Designing a nanobody against a Methanobrevibacter VapC toxin

A leucine on one of the target's helices lies where two loops of the starting nanobody meet, with a lysine one turn away and acidic side chains farther out. The target is a type II toxin-antitoxin system VapC family toxin from Methanobrevibacter, or possibly one domain of it. All structures and outcomes here come from computer predictions judged at the interface, not from measurements.

Target sequence: MKYFVDSSYIIALIKEDDSLHDKSLEFLDLLDSNDCYINDLIINEVITVIGNKIDLKTANLAYGLLNSTFNIINGCSIKNFNEKTMIHYNKFSTKLSFTDCSIITCMKSENIKNLISFDNEFKKVNSITLIN

Starting nanobody: QVQLQESGGGLVQAGGSLRLSCAASGRRFNLLIMGWFRQAPGKEREFVTAILHNGAMTNYADSVKGRFTISRDNAKNTAYLQMNSLKPEDTAVYYCAGGNSLRALLGENFAYWGQGTQVTVSS

Structure prediction before any mutation:
């Protein structure tokens, strides 16, 4: 099975005082036994948040985790990536961030239907199955 | 709730090798970051090494880099410490530990501990 994973899940997994940390651990078997994906914008957001909220040492560990656990989709390799992402952004009227919409663009490009995310705004996206 | 039990300690001559095992009982071994610590007589317990739950990332104390190798076999619920080129200063009680925090790779926030196994390196 192919799964896309967003920043909300990954931050909960890394930040041990996150209220959803224990729940995030329940998905580790799924991540280890399936093809799991993130994009370069997720890396940007995760590293920035972890560096700011915790410290640089944890951000370095997070980077290692992201590269060892996920297939990384480079948005620049998708034709008209930003234009396609803006179409989604307009459709959801800022209820999903541009980064959230970039996930939709990548999932469509790679034919990925399942998203692991703690962000319930993704329930509005009919083309994906939200796993939480 | 995980219980950890070390084995494989003993007496070995300087330059020799030894392999420690850490058997886990209970559930969820494959979710744990596993680590090894050691405590020599009269000294504080010190971090030796740790390995991510899936084996993809490791960290080693500078004093053991190149000589010690951590590994794990999740099917057997076991972590290992291969110790090569042993020195008298490696003499210590070695403890296996487990944690759920990514910071355990830095030697922090370990929640589960074994009872320890003695390693003695004679000159």
């Amino acid at each position: 099975m192919k799964y896309f994973v967003d920043s909300s899940y990954i931050i909960a997994l890394i930040k041990e005082d996150d209220s959803l940390h224990d729940k995030s651990l329940e998905f580790l078997d799924l991540l280890d036994s399936n093809d799991c994906y993130i994009n370069d914008l997720i890396i940007n957001e995760v590293i920035t948040v972890i560096g700011n909220k915790i410290d640089l040492k944890t951000a370095n560990l997070a980077y290692g985790l992201l590269n060892s656990t996920f297939n990384i989709i480079n948005g620049c390799s998708i034709k008209n990536f930003n234009e396609k992402t803006m179409i989604h952004y307009n459709k959801f009227s800022t209820k999903l961030s541009f980064t959230d919409c970039s996930i939709i663009t990548c999932m469509k490009s790679e034919n990925i239907k399942n998203l692991i995310s703690f962000d319930n705004e993704f329930k509005k996206v009919n083309s994906i199955t939200l796993i939480n | 709730q995980v219980q950890l039990q070390e084995s494989g300690g003993g007496l070995v001559q300087a330059g020799g090798s030894l392999r420690l095992s850490c058997a886990a009982s209970g559930r969820r071994f494959n979710l744990l970051i596993m680590g090894w610590f050691r405590q020599a007589p009269g000294k504080e317990r010190e971090f030796v090494t740790a390995i991510l739950h899936n084996g993809a990332m490791t960290n080693y104390a500078d004093s053991v880099k190149g000589r010690f190798t951590i590994s794990r076999d999740n099917a057997k619920n076991t972590a290992y410490l291969q110790m090569n080129s042993l020195k008298p200063e490696d003499t210590a009680v070695y403890y296996c530990a487990g944690g759920n925090s990514l910071r355990a790779l830095l030697g922090e926030n370990f929640a589960y501990w074994g009872q320890g196994t003695q390693v003695t390196v004679s000159s």

Numbering runs sequentially along each chain, not by an antibody scheme. The central leucine is target L61. Swaps always refer to the binder, and each trial is made on, and compared with, the best design so far, called the template.

Problem 1. Binder R28 in CDR1 grazes target E26, N54 in CDR2 grazes target D32, and S101 in CDR3 hydrogen-bonds to target E16. What do R28I, N54Y and S101T do together?

Solution. They are predicted to be very damaging. The model finds no reliable binding arrangement, so contacts cannot show which swap is responsible.

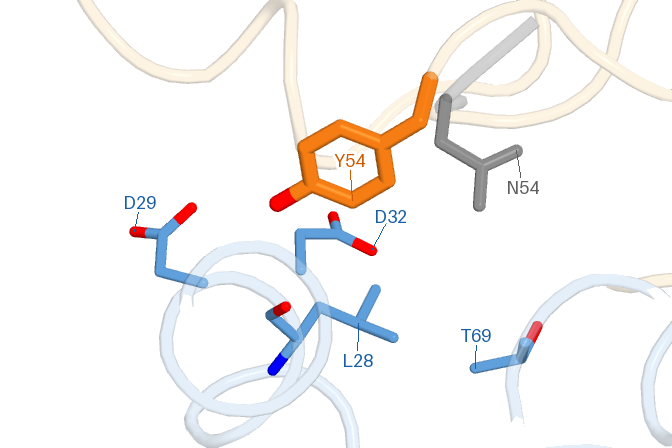
N54Y laid onto the earlier pose near target L28, D29, D32 and T69, with the old side chain gray, the new one orange and target residues blue. Each close-up shows one of several predicted models, with close polar atoms joined by dashes; the description keeps to bonds found in a majority of the models.

Problem 2. Besides R28, the binder has N30, hydrogen-bonded to target D29, and M57, resting on target L61, G64 and L65. How do R28N, N30K and M57Y fare?

Solution. This variant is far less likely to bind, by the model. Binder K30 forms a salt bridge with target D29 and Y57 covers the same patch as methionine, but N28 has no steady partner and S101 fits less closely against target E16. A new salt bridge evidently guarantees nothing.

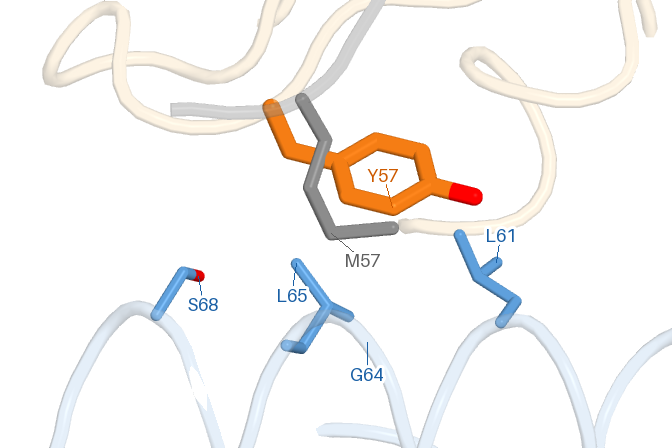
M57Y beside target L61, G64, L65 and S68.

Problem 3. Binder A56 brushes target S68, while R103 forms a salt bridge with target D55 and a hydrogen bond with T58. What follows from A56G and R103L?

Solution. The pair is expected to hurt badly. Binder G56 still brushes target S68, and L103 only skims target K57, T58 and L61. Losing arginine's polar bonds with little packing in return may be the cost, although binder E108 gains a salt bridge to target K57.

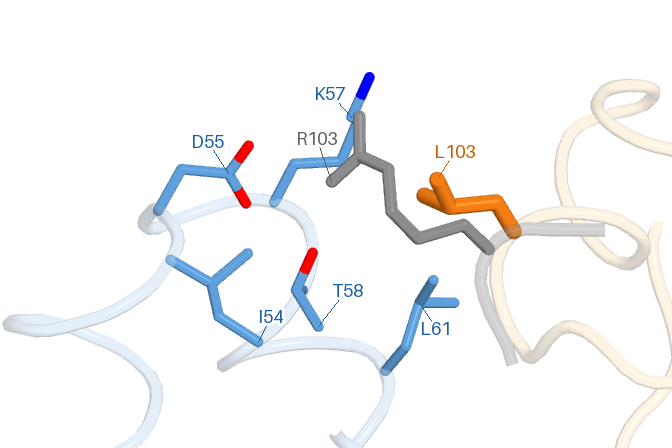
R103L beside target I54, D55, K57, T58 and L61.

Problem 4. Binder L52 in CDR2 lightly touches target L65. What does L52V do alone?

Solution. It is predicted to be harmful. Valine makes no lasting target contact, probably because it is too short, and a new contact between binder L31 and target L25 does not compensate.

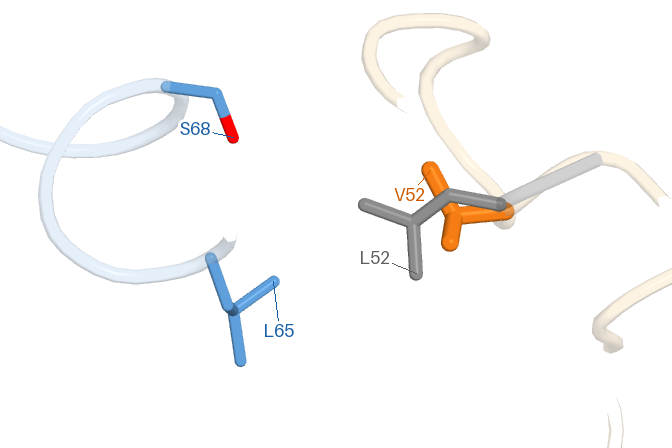
L52V near target L65 and S68.

Problem 5. Binder L52 sits by target L65, L102 lies against target I14 and L61, and L106 against target K57 and L61. What about L52R, L102F and L106N?

Solution. The set is predicted to be highly damaging. Binder R52 bonds with target D32, S68 and T69, but F102 shifts to target L13, L28 and L65, and N106 keeps only K57. Binder M57 also leaves target L61, and R103 trades target D55 for E16. Uncovering L61 plausibly outweighs the polar gains.

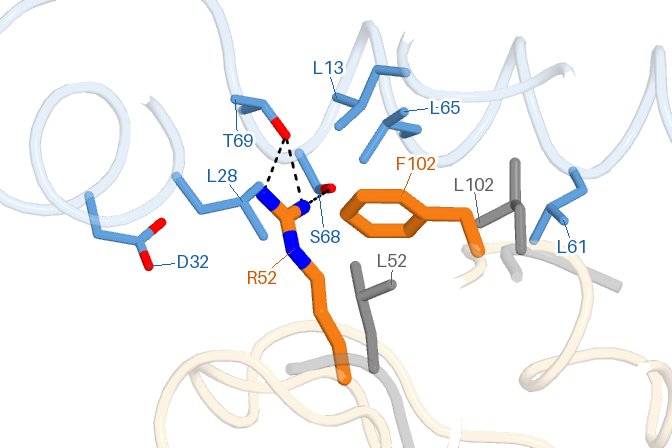
L102F and L52R among target L13, L28, D32, L61, L65, S68 and T69.

Problem 6. Binder R28 has only a glancing contact with target E26. How does R28F fare?

Solution. It is expected to hurt. The ring finds no steady partner, though binder N100 gains a backbone hydrogen bond with target H21. The contacts explain little, but arginine's charge may suit this acidic neighborhood.

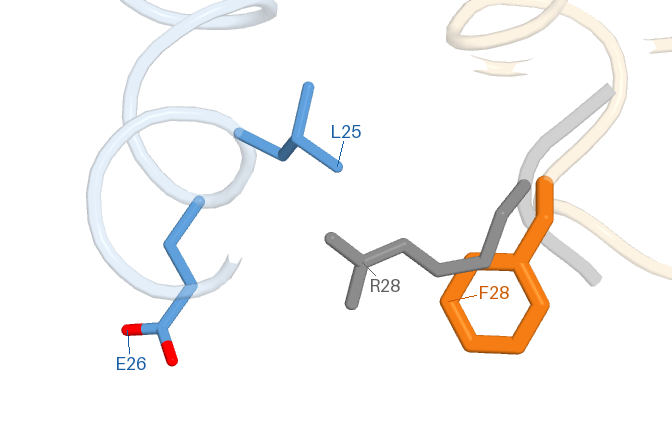
R28F near target L25 and E26.

Problem 7. Binder L52 and N54 just reach target L65 and D32, respectively. What happens with L52I and N54R?

Solution. The pair is predicted to be helpful and becomes the template. Binder I52 settles against target L65, while R54 hydrogen-bonds to the backbone of target L31 and N34 and lies along L31 and T69. Binder L32 replaces its neighbor L31 against target L28, and binder H53 moves its hydrogen bond from target D32 to D29. Either swap could supply the gain.

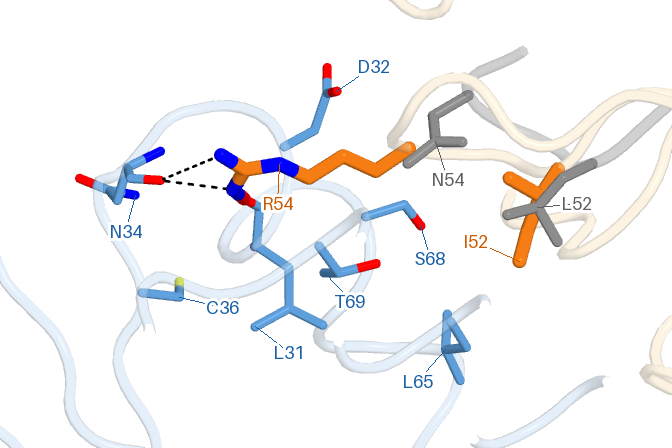
N54R and L52I among target L31, D32, N34, C36, L65, S68 and T69.

Problem 8. Binder N30 now rests on target L25, and I52 on target L65. What do N30R and I52L bring?

Solution. They are predicted to be very harmful. Binder R30 and R54 form salt bridges with target D29 and D32, and L52 still meets L65. However, binder L32 leaves target L28 and H53 loses its contacts with D29 and D32, so the charge pairs may come at the expense of fit.

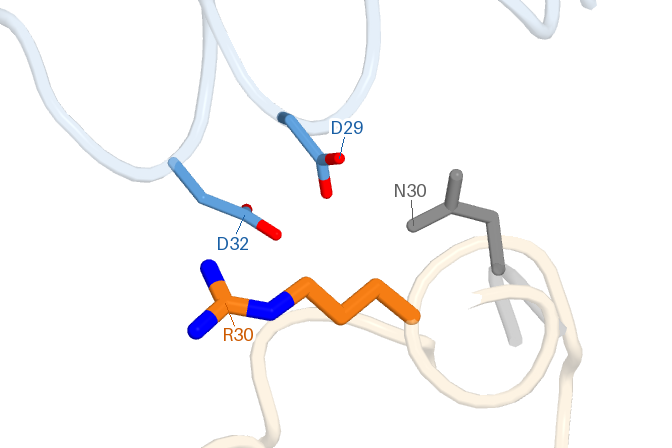
N30R near target D29 and D32, with the old binder laid onto the new pose.

Problem 9. Binder R54 holds the backbone of target L31 and N34. Binder R103 bonds with target D55 and T58 but lies against the like-charged K57. What results from R54N and R103L?

Solution. Binding becomes far less likely, by the model, which cannot place the nanobody with confidence. Removing both arginines' bonds may leave this template too little anchorage.

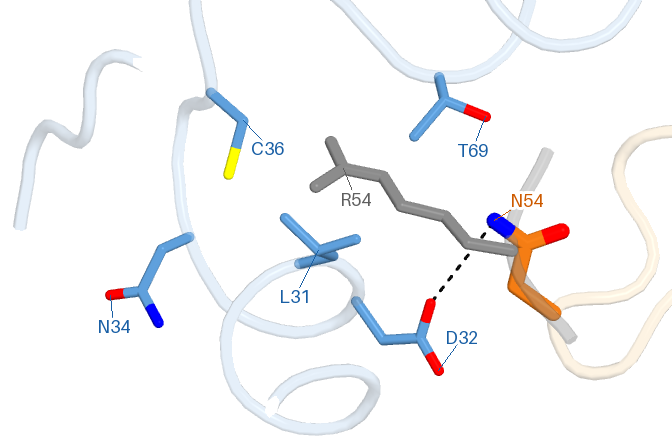
R54N with target L31, D32, N34, C36 and T69.

Problem 10. Binder L105 in CDR3 leans on target L61. What is the effect of L105F?

Solution. It is predicted to be tolerated, with no clear gain, so the template stays. Phenylalanine covers the same leucine, suggesting that either hydrophobic side chain serves. Binder N74 gains a hydrogen bond to target D32, while H53 loses its bond to D29 and M57 slips off L65.

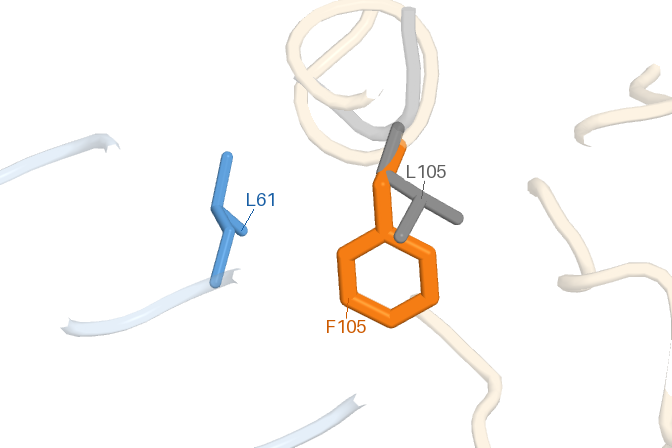
L105F beside target L61.

Problem 11. Binder N30 touches target L25, and R54 reaches target L31, N34 and T69. How do N30D and R54K fare?

Solution. They are expected to hurt severely, and no dependable pose emerges. Aspartate may be repelled by target E26 and D29, and lysine may not reproduce arginine's hydrogen bonds, but the two effects cannot be separated.

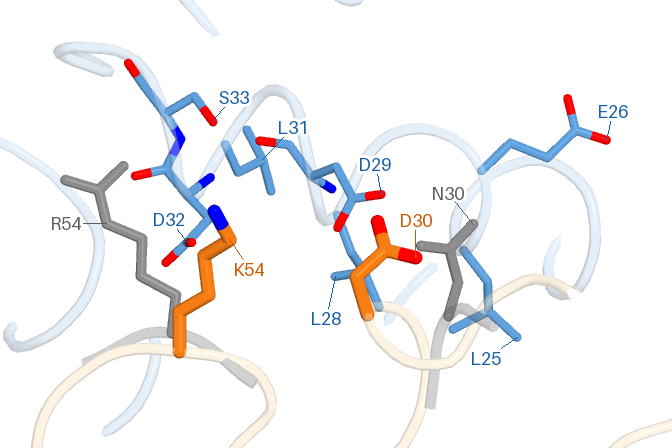
R54K and N30D laid onto the earlier pose near target L25, E26, L28, D29, L31, D32 and S33.

Problem 12. Binder S101 hydrogen-bonds to target E16, and L106 covers target K57 and L61. What do S101N and L106G do?

Solution. The pair is predicted to be damaging. Binder N101 keeps the bond, but G106 has no side chain to offer, and binder R103 and M57 lose touch with target T58 and L65. The missing leucine is the likelier cause.

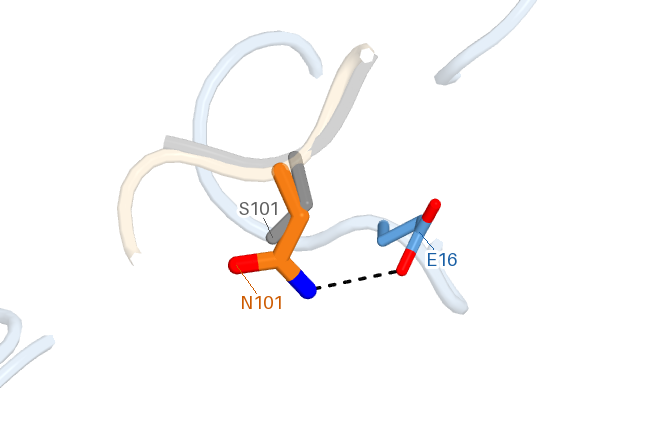
S101N beside target E16.

Problem 13. Binder S101 has its hydroxyl bonded to the acidic target E16. What does S101K do?

Solution. It is predicted to be harmful. Lysine lies against target E16 without a hydrogen bond or salt bridge, and binder L32 loses target L28. A short donor seems to suit this spot better than a long positive one.

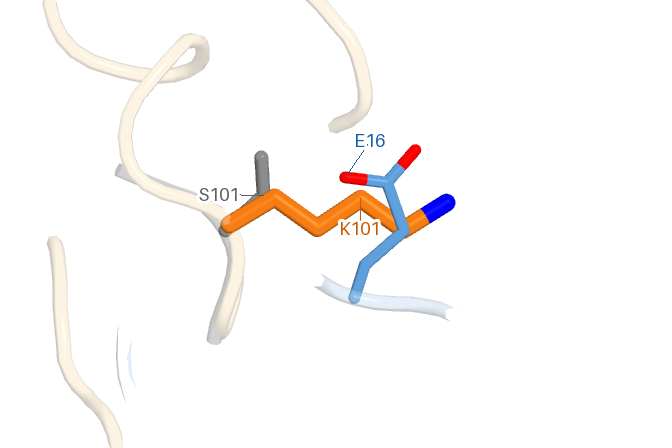
S101K beside target E16.

Problem 14. Binder L32 rests on target L28, while N100 lies on target L25 and shares a backbone hydrogen bond with H21. What follows from L32G and N100H?

Solution. The result is much less likely to bind, by the model. Binder G32 loses contact, H100 merely brushes target H21, and H53 also leaves target L28. Exposing target L25 and L28 probably costs more than a new salt bridge from binder R54 to target D32 returns.

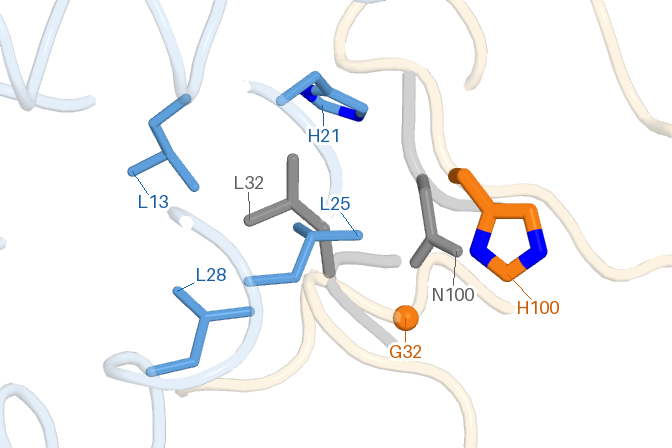
N100H and L32G near target L13, H21, L25 and L28.

Problem 15. Binder H53 touches target L28 and D32 and hydrogen-bonds to D29. Binder R54 holds the backbone of target L31 and N34, and R103 bonds with target D55 and T58. What about H53F, R54N and R103L?

Solution. The combination is predicted to be advantageous and is the new template. Binder F53 spreads across target L28, L31 and D32, N54 hydrogen-bonds to T69, and L103 lies along K57 without a like charge. Framework N74 of the binder also bonds to target D32. Only H53F separates this variant from trial 9, so it makes the difference in this setting, probably by covering the target's leucines better.

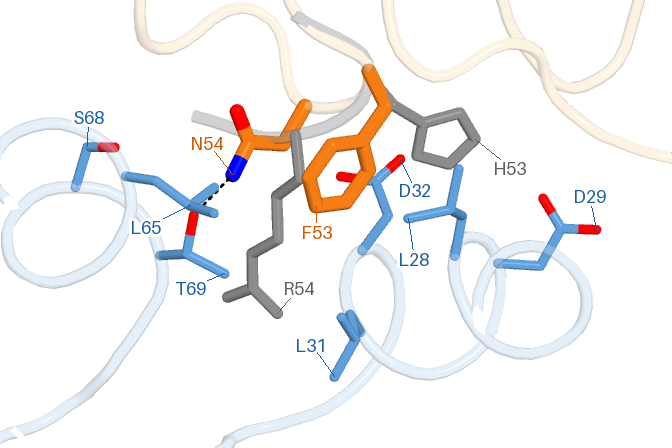
H53F and R54N among target L28, D29, L31, D32, L65, S68 and T69.

Problem 16. Binder N30 bonds to target D29, and binder N30, L31 and L32 all meet target L28, L31 only faintly. How do N30Y, L31F and L32M fare?

Solution. Together they are predicted to be harmless but no better, and are not kept. Binder Y30 trades the hydrogen bond for contact with target L28, D29 and D32, F31 stays marginal, and M32 turns to target L13. Gains and losses may cancel.

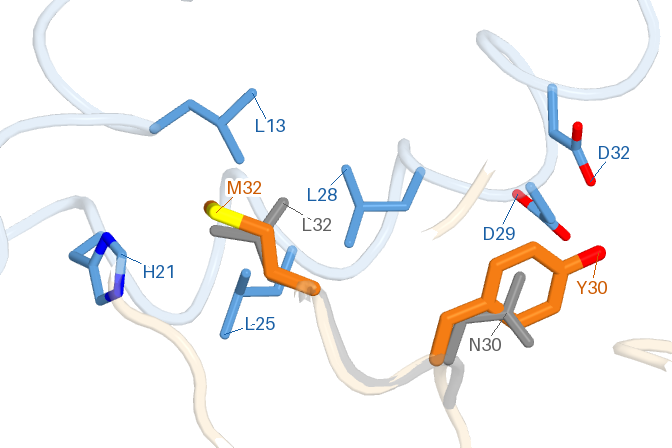
N30Y and L32M near target L13, H21, L25, L28, D29 and D32.

Problem 17. Binder A56 now presses against target S68. What does A56G do alone?

Solution. It is expected to help and joins the template. Glycine touches target S68 only lightly, so added contact is not the explanation; it may relieve crowding or let CDR2 bend more comfortably. Both swaps of trial 3 are now in the template, a reminder that effects depend on the surrounding sequence.

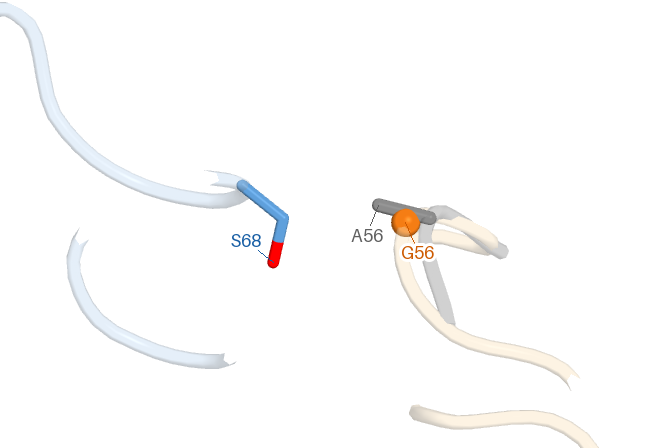
A56G beside target S68.

Problem 18. Binder N30 bonds to target D29, F53 spans target L28, L31 and D32, and L105 meets target L61. What do N30F, F53V and L105F do?

Solution. They are predicted to be harmful. Binder F30 lies on target L28 and D29 without the hydrogen bond, V53 reaches only L28, and F105 keeps L61. Binder F29 and M57 lose target L25 and L61, though I52 gains L65. Since L105F was tolerated earlier, the shrunken side chain at 53 is a reasonable suspect.

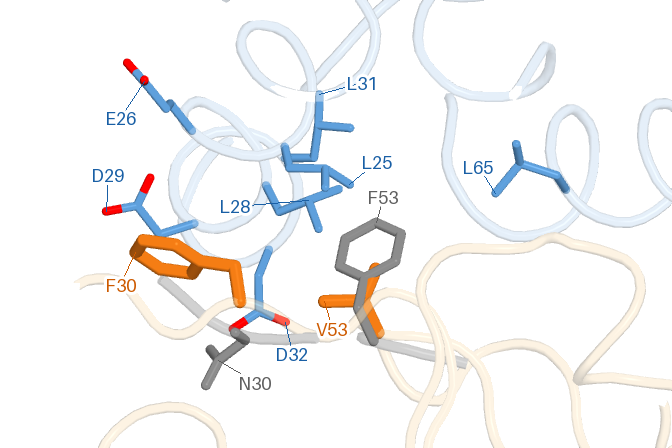
F53V and N30F among target L25, E26, L28, D29, L31, D32 and L65.

The best design comes from trial 17. It carries L52I, H53F, A56G and R103L, with asparagine restored at 54, and is far more likely to bind than the start, by the model, with a confidently predicted interface.

Final nanobody: QVQLQESGGGLVQAGGSLRLSCAASGRRFNLLIMGWFRQAPGKEREFVTAIIFNGGMTNYADSVKGRFTISRDNAKNTAYLQMNSLKPEDTAVYYCAGGNSLLALLGENFAYWGQGTQVTVSS

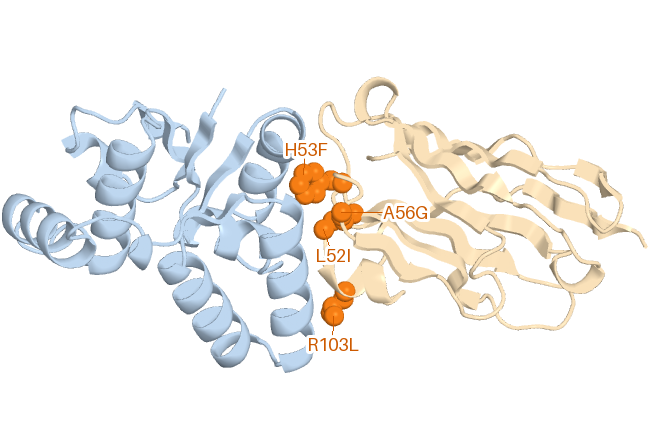
The final complex, with the target pale blue, the binder pale orange and side chains that differ from the start as orange spheres.

The predictions favor hydrophobic cover over two patches of this target. Around target L61, binder M57, L102, L105 and L106 carry the interface, with phenylalanine also tolerated at 105. On target L25, L28 and L31, the cover comes from binder F29, L32 and a large nonpolar ring at 53. Nearby, the predictions favor glycine at binder 56 once CDR2 is remodeled, and something longer than valine at 52.

At the edges they favor small, neutral hydrogen-bonding groups: binder S101 to target E16, N100 to H21, N30 to D29, N54 to T69 and N74 to D32. Target K57 is met by binder E108 and L103, though that leucine appears in an improved design only alongside F53.

They disfavor stripping side chains from the leucine patches, replacing binder R28 with phenylalanine, and putting lysine at 101. Every variant with a charge at binder 30 also fared badly, though always with other swaps. Despite the target's many acidic residues, the predictions favor keeping its leucines covered over adding salt bridges.